The starting design is a 68-residue minibinder that rests its three strands and a helix against a DUF222 domain-containing protein from an unclassified Microbacterium. Every structure and binding outcome here is computed, and none is measured.

Target: MSTRPAAPRRRDTRSRGAVLRELERIRARIAALQAEELGLLARADAIAAEQTARVPSSAGREREMPLREMAAEVGTVLRRSDRVIQDRLHDATVLVTGFPATVAALRSGAIDTSHVR

Starting design: PPIRRIRADEVDLDDRRTINIEVEDEDGDTTTFNFSIRGKPRDEAREVAEAIKEEVLAKFAKLQAEAA

In silico complex, binder last:
Amino acid sequence: MSTRPAAPRRRDTRSRGAVLRELERIRARIAALQAEELGLLARADAIAAEQTARVPSSAGREREMPLREMAAEVGTVLRRSDRVIQDRLHDATVLVTGFPATVAALRSGAIDTSHVR
Amino acid sequence: PPIRRIRADEVDLDDRRTINIEVEDEDGDTTTFNFSIRGKPRDEAREVAEAIKEEVLAKFAKLQAEAA
Repeated sequence: MSTRPAAPRRRDTRSRGAVLRELERIRARIAALQAEELGLLARADAIAAEQTARVPSSAGREREMPLREMAAEVGTVLRRSDRVIQDRLHDATVLVTGFPATVAALRSGAIDTSHVR
Repeated sequence: PPIRRIRADEVDLDDRRTINIEVEDEDGDTTTFNFSIRGKPRDEAREVAEAIKEEVLAKFAKLQAEAA
């Protein structure tokens, strides 16, 4: 049996523990948003790949244009260079299509990624 | 280029656990994804790491079967 009530904790919003718990909650939400972003980047990559498939194989450099156009458009949204975006599109596709359970773990906040640069 | 090899490595230092997934294509280019398992009891963190490693192994086995 309890011999006395526990002290109220209703106003301990500045405690170390409260700050740490909020930080953990925020990090889980960031991870979930990163998983959503990976999904969108993989969709952008798939759109560019479909457009490339319609370019004749004999067209040479023109086969690169759908990816370059997509990367430029995504880059204006994300404020990143075309090259960084091309790498991100590829990486997102590898993760989303090849490692769906890992992406689900990221979406749930169970894991975190540090390669967002 | 098609993927040639995939592997997962785990670093477990006390209460910090990192999982690296390495993907190598047929041109020899390697991409590495780094994930950290945060603030979890040891048993729960181990379960998450094992699930990721099982996924990597299954993916690699499927690629090997398709190449045969």

The binder's third strand runs along a target loop, making backbone hydrogen bonds with target Asp112 and Thr113. Binder Ile6, Ile21, Val23, Glu55, Val56 and Lys59 gather around target Phe99. Each round alters the reference, the best design so far, and is compared with it. Residues belong to the binder unless marked as the target's.

Round 1. What follows from p.Ile21Glu in the second strand and p.Lys59Gly in the helix?

Prediction: Predicted affinity decreases sharply, and no reliable pose emerges. Both original side chains lie against target Phe99. Glutamate would bring charge to that ring and glycine would remove packing, so either swap could be responsible.

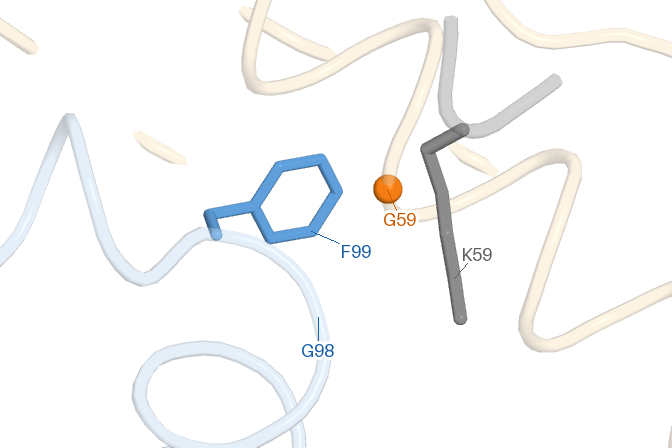
The p.Lys59Gly variant laid onto the reference pose, with the old side chain gray, the new residue orange and target Gly98 and Phe99 blue. Each close-up shows one of several predicted models, with close polar atoms joined by dashes; the text follows the consensus of the predictions, so the two can differ.

Round 2. How do p.Phe35Thr in the third strand and p.Arg38Leu in the following loop fare?

Prediction: The calculation strongly disfavors them and cannot place the binder with confidence. Phe35 nestles among target Leu95, Thr102, Ile111 and Thr113, a space threonine is probably too small to fill. Arg38 touches target Arg27 and forms a salt bridge with target Asp112, which leucine cannot reproduce.

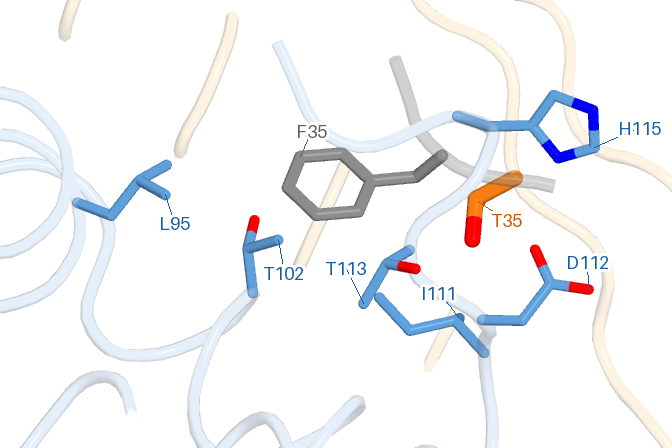
The p.Phe35Thr swap among target Leu95, Thr102, Ile111 and Thr113.

Round 3. What happens with p.Ile37Asp in the third strand and p.Arg38Trp beside it?

Prediction: The pair is computed to be highly unfavorable, leaving the binding mode uncertain. Ile37 only grazes target Ala110 and Ile111, but aspartate may be costly near these nonpolar residues. Tryptophan also lacks the charge that pairs Arg38 with target Asp112.

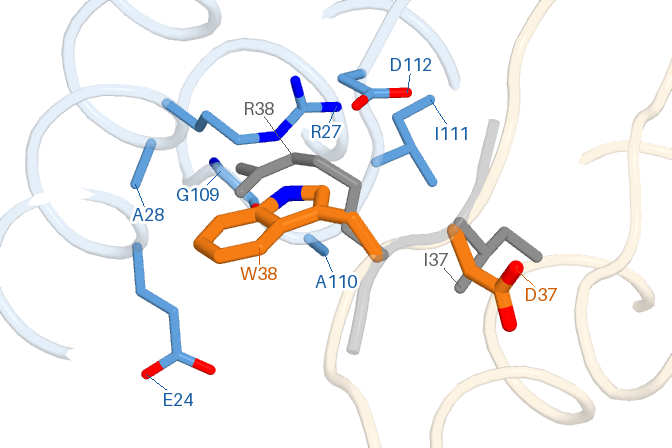
Swaps p.Ile37Asp and p.Arg38Trp with target Arg27, Ala110, Ile111 and Asp112.

Round 4. What is the effect of p.Phe35Tyr and p.Ser36Ala, neighbors in the third strand?

Prediction: Predicted affinity decreases greatly, with no trustworthy pose. Ser36 bonds to target Asp112 through its backbone, which alanine could also do. Suspicion therefore falls on the tyrosine hydroxyl near target Leu95 and Ile111, although the swaps are not tested separately.

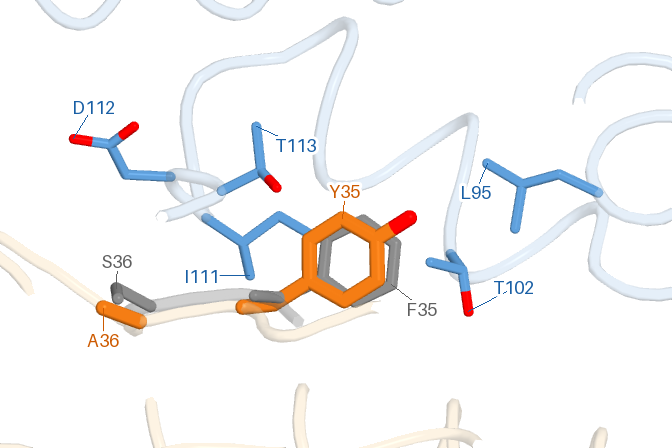
Swaps p.Phe35Tyr and p.Ser36Ala beside target Leu95, Ile111 and Asp112.

Round 5. What comes of p.Asn34Thr in the third strand and p.Val48Leu in the helix?

Prediction: Predicted affinity increases greatly, and both swaps enter the reference. Thr34 keeps the backbone hydrogen bond to target Thr113 and adds one to the backbone of target Ser114, perhaps because threonine suits an extended strand. The longer Leu48 settles against target Ala110 and Ile111, which valine hardly reaches. Either change may contribute.

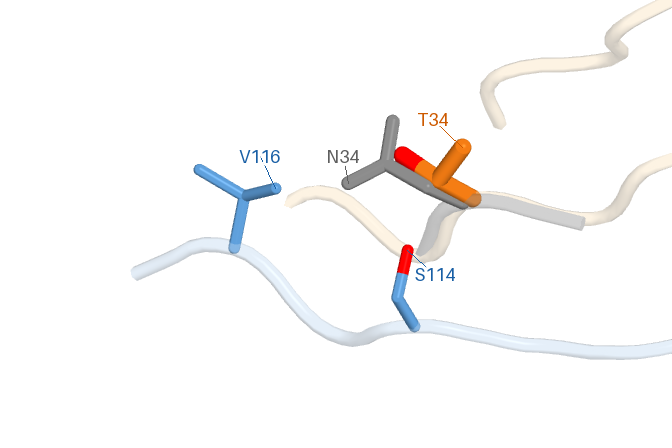
The p.Asn34Thr swap near target Ser114 and Val116.

Round 6. How does the design respond to p.Ile37Glu and p.Leu48Lys?

Prediction: These swaps are strongly disfavored by the calculation, which finds no convincing complex. Leu48 rests on target Ala110 and Ile111, and Ile37 brushes them. Burying charged groups against this nonpolar patch would likely be expensive.

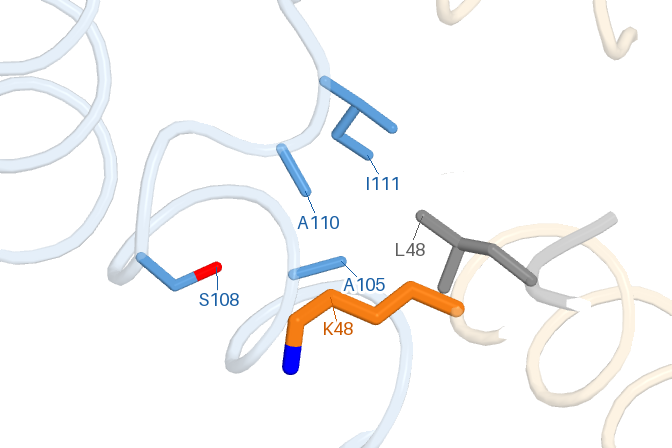
The p.Leu48Lys swap with target Ala105, Ala110 and Ile111.

Round 7. What do p.Val23Pro in the second strand and p.Phe35His do?

Prediction: Predicted affinity decreases steeply. Proline, a poor fit for most strands, loses valine's contact with target Phe99, and Ile6 and Ile21 leave that ring too. His35 hydrogen-bonds to target Thr113 but gives up target Leu95 and Thr102. New contacts from Ile37, Arg38 and Leu48 apparently cannot compensate.

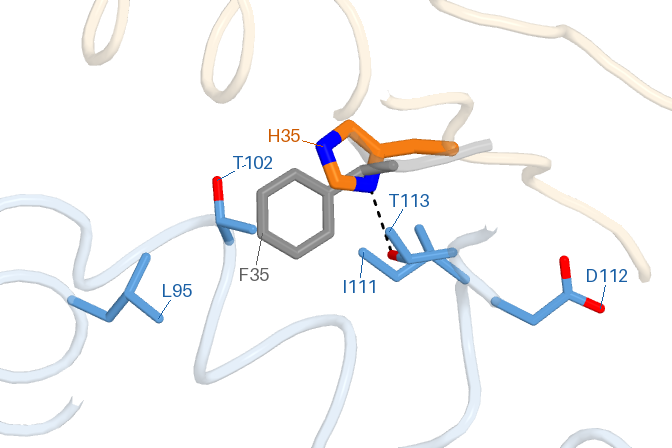
The p.Phe35His swap amid target Leu95, Thr102, Ile111 and Thr113.

Round 8. What if the helix takes p.Glu55Arg and p.Lys59Arg?

Prediction: The result is computed to be very unfavorable, and the pose is unresolved. Glu55 hydrogen-bonds to target Thr102 and to the backbone of target Ala101 and Thr102, at the start of a helix where negative charge is well suited. Arginine cannot accept such bonds. Replacing Lys59, beside target Gly98 and Phe99, looks milder but may also count.

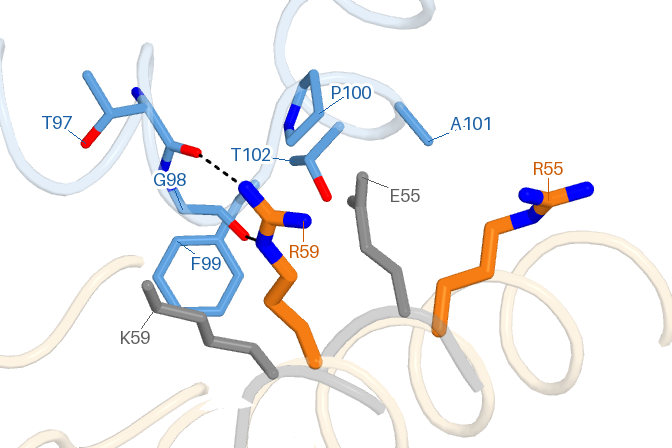
Swaps p.Glu55Arg and p.Lys59Arg alongside target Thr97 through Thr102.

Round 9. Where do p.Phe33Trp in the third strand and p.Lys40Arg in the loop lead?

Prediction: The calculation heavily disfavors them. Trp33 still meets target Asp91, Val94, Leu95 and His115, Arg40 still meets target Ala110, and Ile37 gains packing against target Ile111. The contacts do not explain the loss.

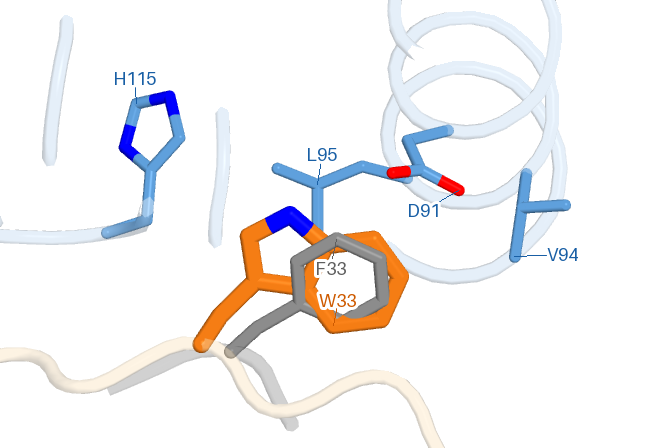
The p.Phe33Trp swap with target Asp91, Val94, Leu95 and His115.

Round 10. How do the strand swaps p.Ile21Leu and p.Thr34Leu compare with the reference?

Prediction: There is a large decrease in predicted affinity. Leu21 stays on target Phe99, while Leu34 keeps the backbone bond to target Ser114 but loses that to target Thr113. Thr31 gains a hydrogen bond to target Arg117. Both swaps remove beta-branched residues, which may make the strands less stable.

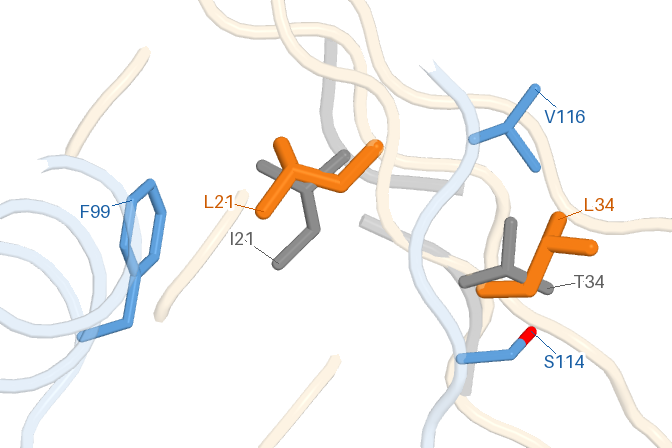
Swaps p.Ile21Leu and p.Thr34Leu near target Phe99, Ser114 and Val116.

Round 11. What results from p.Ser36Phe and p.Leu48Tyr?

Prediction: Predicted affinity decreases. Phe36 retains the backbone bond to target Asp112 and adds packing along target Asp112, Thr113 and Ser114. Tyr48 keeps target Ala110 but trades target Ile111 for target Ala105. Losing that isoleucine contact may outweigh the added surface.

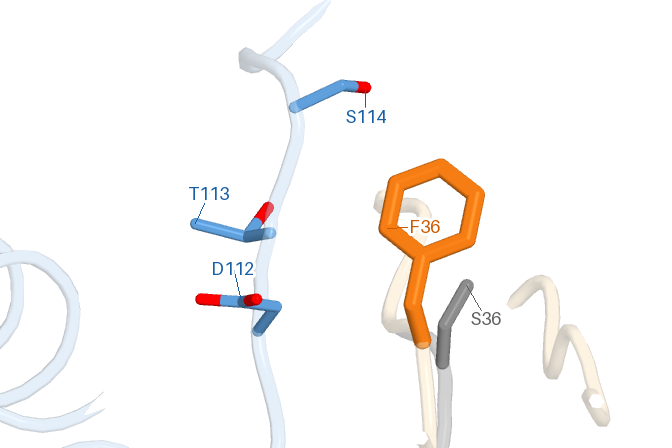
The p.Ser36Phe swap beside target Asp112, Thr113 and Ser114.

Round 12. What about p.Thr30Val in the third strand and p.Val56Ala in the helix?

Prediction: The pair is favored by the calculation and joins the reference. Position 30 has no stable target contact before or after, and Ala56 still touches target Phe99. Val23 gains target Val94, while Phe35 loses target Leu95 and Lys59 loses target Phe99. The smaller alanine may let the binder settle differently, or valine may steady the strand.

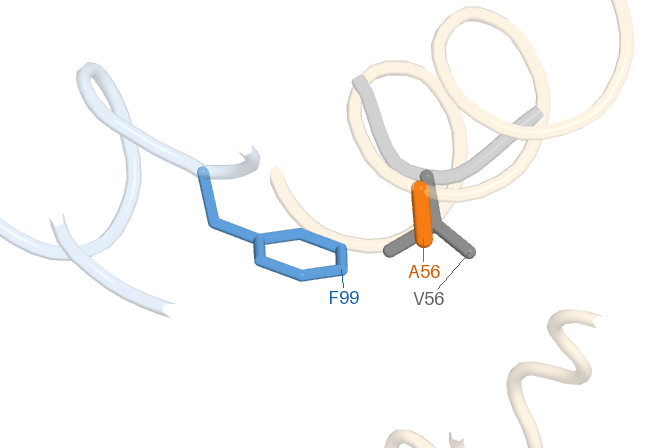
The p.Val56Ala swap next to target Phe99.

Round 13. What is expected from p.Arg38His with p.Glu50Gln in the helix?

Prediction: Predicted affinity is essentially unchanged, so the reference stands. His38 hydrogen-bonds to target Arg27 and Asp112. It forfeits the salt bridge but also removes a positive charge close to target Arg27, effects that may cancel. Position 50 makes no lasting target contact in either form.

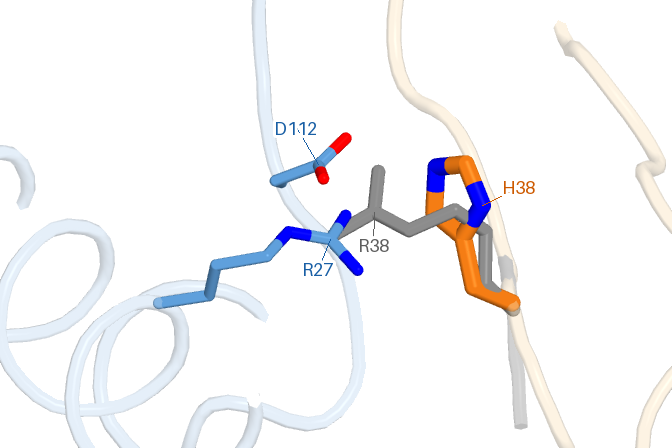
The p.Arg38His swap with target Arg27 and Asp112.

Round 14. How do p.Pro1Ser at the binder's amino terminus and p.Lys59Gln turn out?

Prediction: They are computed to be roughly neutral and are not retained. Neither proline nor serine engages the target steadily, and Gln59 leans on target Gly98 as lysine does. A positive charge seems dispensable there.

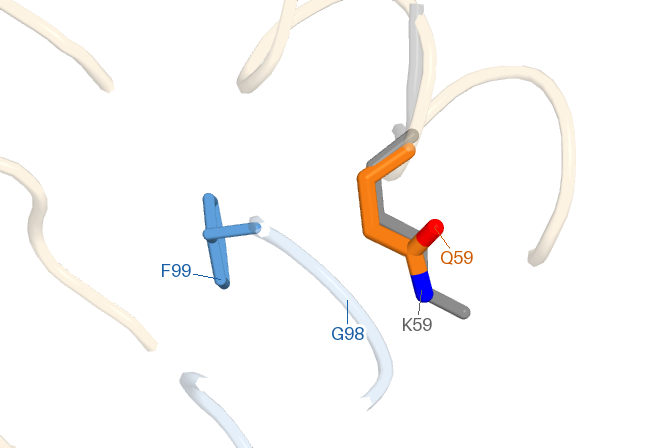
The p.Lys59Gln swap near target Gly98 and Phe99.

Round 15. What follows from p.Ile37Leu and the loop swap p.Gly39Pro?

Prediction: The calculation shows no clear preference, and the reference is kept. Leu37 makes fuller contact with target Ile111, while position 39 remains unengaged. Arg16 gains a salt bridge to target Asp112, Phe35 regains target Leu95, and Arg38 bonds to the backbone of target Gly109, but Lys40 leaves target Ala110. Extra contacts need not raise predicted affinity.

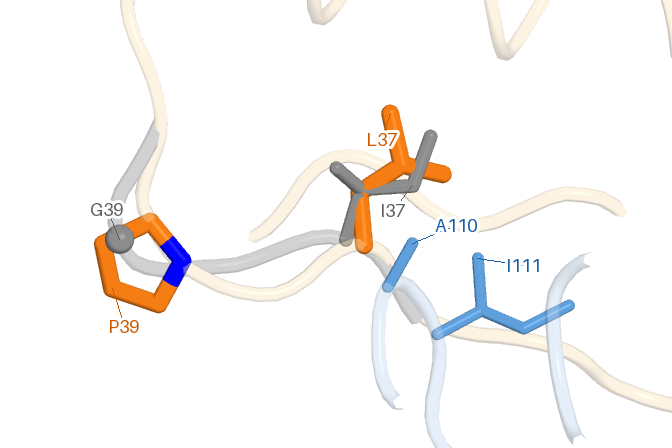
Swaps p.Ile37Leu and p.Gly39Pro beside target Ala110 and Ile111.

Round 16. What is the outcome of p.Val23Ile and p.Phe35Gly?

Prediction: Predicted affinity decreases drastically, and the binder has no dependable placement. Glycine removes the ring that lies against target Thr102, Ile111 and Thr113, and probably loosens the strand. Isoleucine might also crowd target Val94 and Phe99, where Val23 sits.

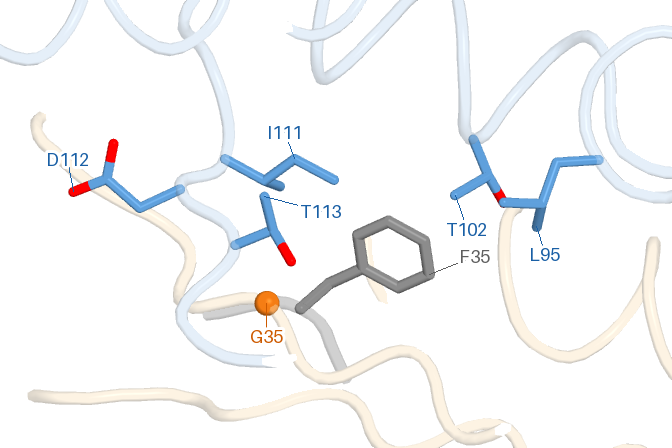
The p.Phe35Gly swap among target Leu95, Thr102, Ile111 and Thr113.

Round 17. What happens when p.Phe33Gln accompanies p.Leu48Val?

Prediction: The combination is computed to be strongly unfavorable. Gln33 keeps target Leu95 but loses target Asp91 and Val94, and Val48 only skims target Ile111. Thr34 loses its bond to target Thr113, though it gains packing with target Ser114 and Thr31 now bonds to target Asp91. Thinner nonpolar packing at both swapped sites is a plausible cause.

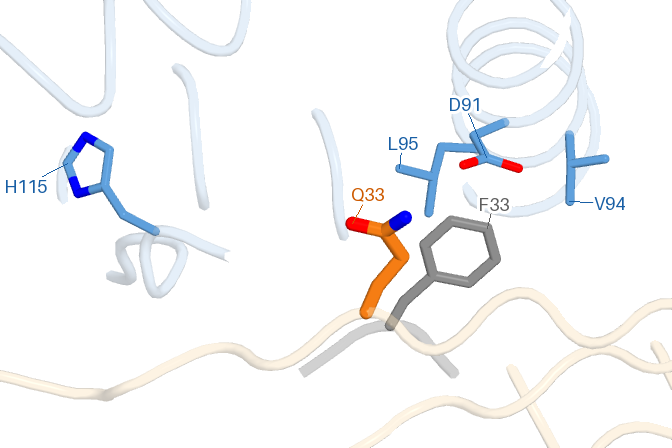
The p.Phe33Gln swap near target Asp91, Val94, Leu95 and His115.

Round 18. How does the helix pair p.Leu48Phe and p.Glu55Leu perform?

Prediction: The calculation disfavors it by a wide margin and yields no credible pose. Leucine cannot supply the hydrogen bonds Glu55 makes to target Ala101 and Thr102, and phenylalanine may be too bulky beside target Ala110 and Ile111.

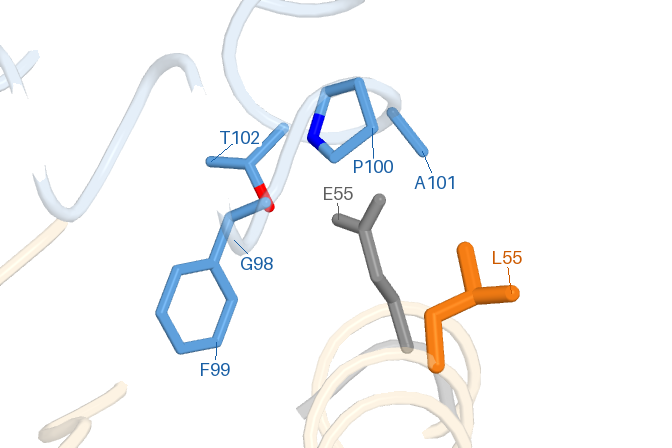
The p.Glu55Leu swap alongside target Gly98 through Thr102.

The best design overall comes from round 12. It carries p.Thr30Val, p.Asn34Thr, p.Val48Leu and p.Val56Ala, has a confidently modelled interface, and far exceeds the start in predicted affinity.

Final design: PPIRRIRADEVDLDDRRTINIEVEDEDGDVTTFTFSIRGKPRDEARELAEAIKEEALAKFAKLQAEAA

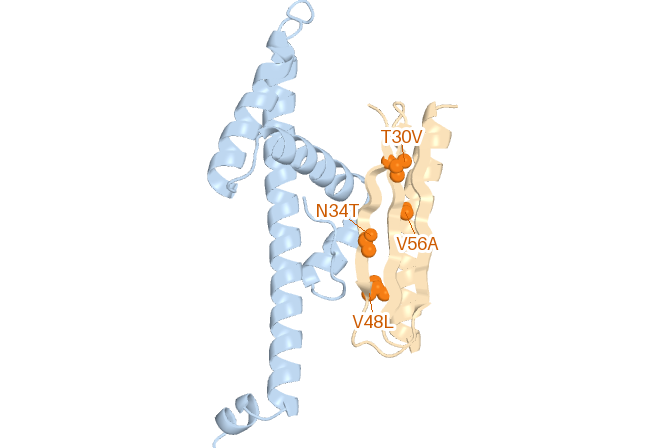
The final complex, with the target pale blue, the binder pale orange and side chains that differ from the start as orange spheres.

Because the swaps come in pairs, preferences at single positions are inferences. The predictions favor a strand bonded along target Asp112 to Ser114, with threonine at binder position 34 and phenylalanines at 33 and 35. They favor aliphatic Leu48 and Ile52 against target Ile111, and Glu55 accepting hydrogen bonds from target Ala101 and Thr102. Around target Phe99, the preferred arrangement is nonpolar: Ile6, Ile21, Val23 and a small Ala56. Position 38 appears to accept arginine or histidine facing target Asp112, and position 59 lysine or glutamine.

The predictions disfavor designs that put charge at binder positions 21, 37 or 48, proline at 23 or an aromatic ring at 48. They also weigh against designs that replace Glu55, or that exchange Phe33 or Phe35 even for another aromatic residue.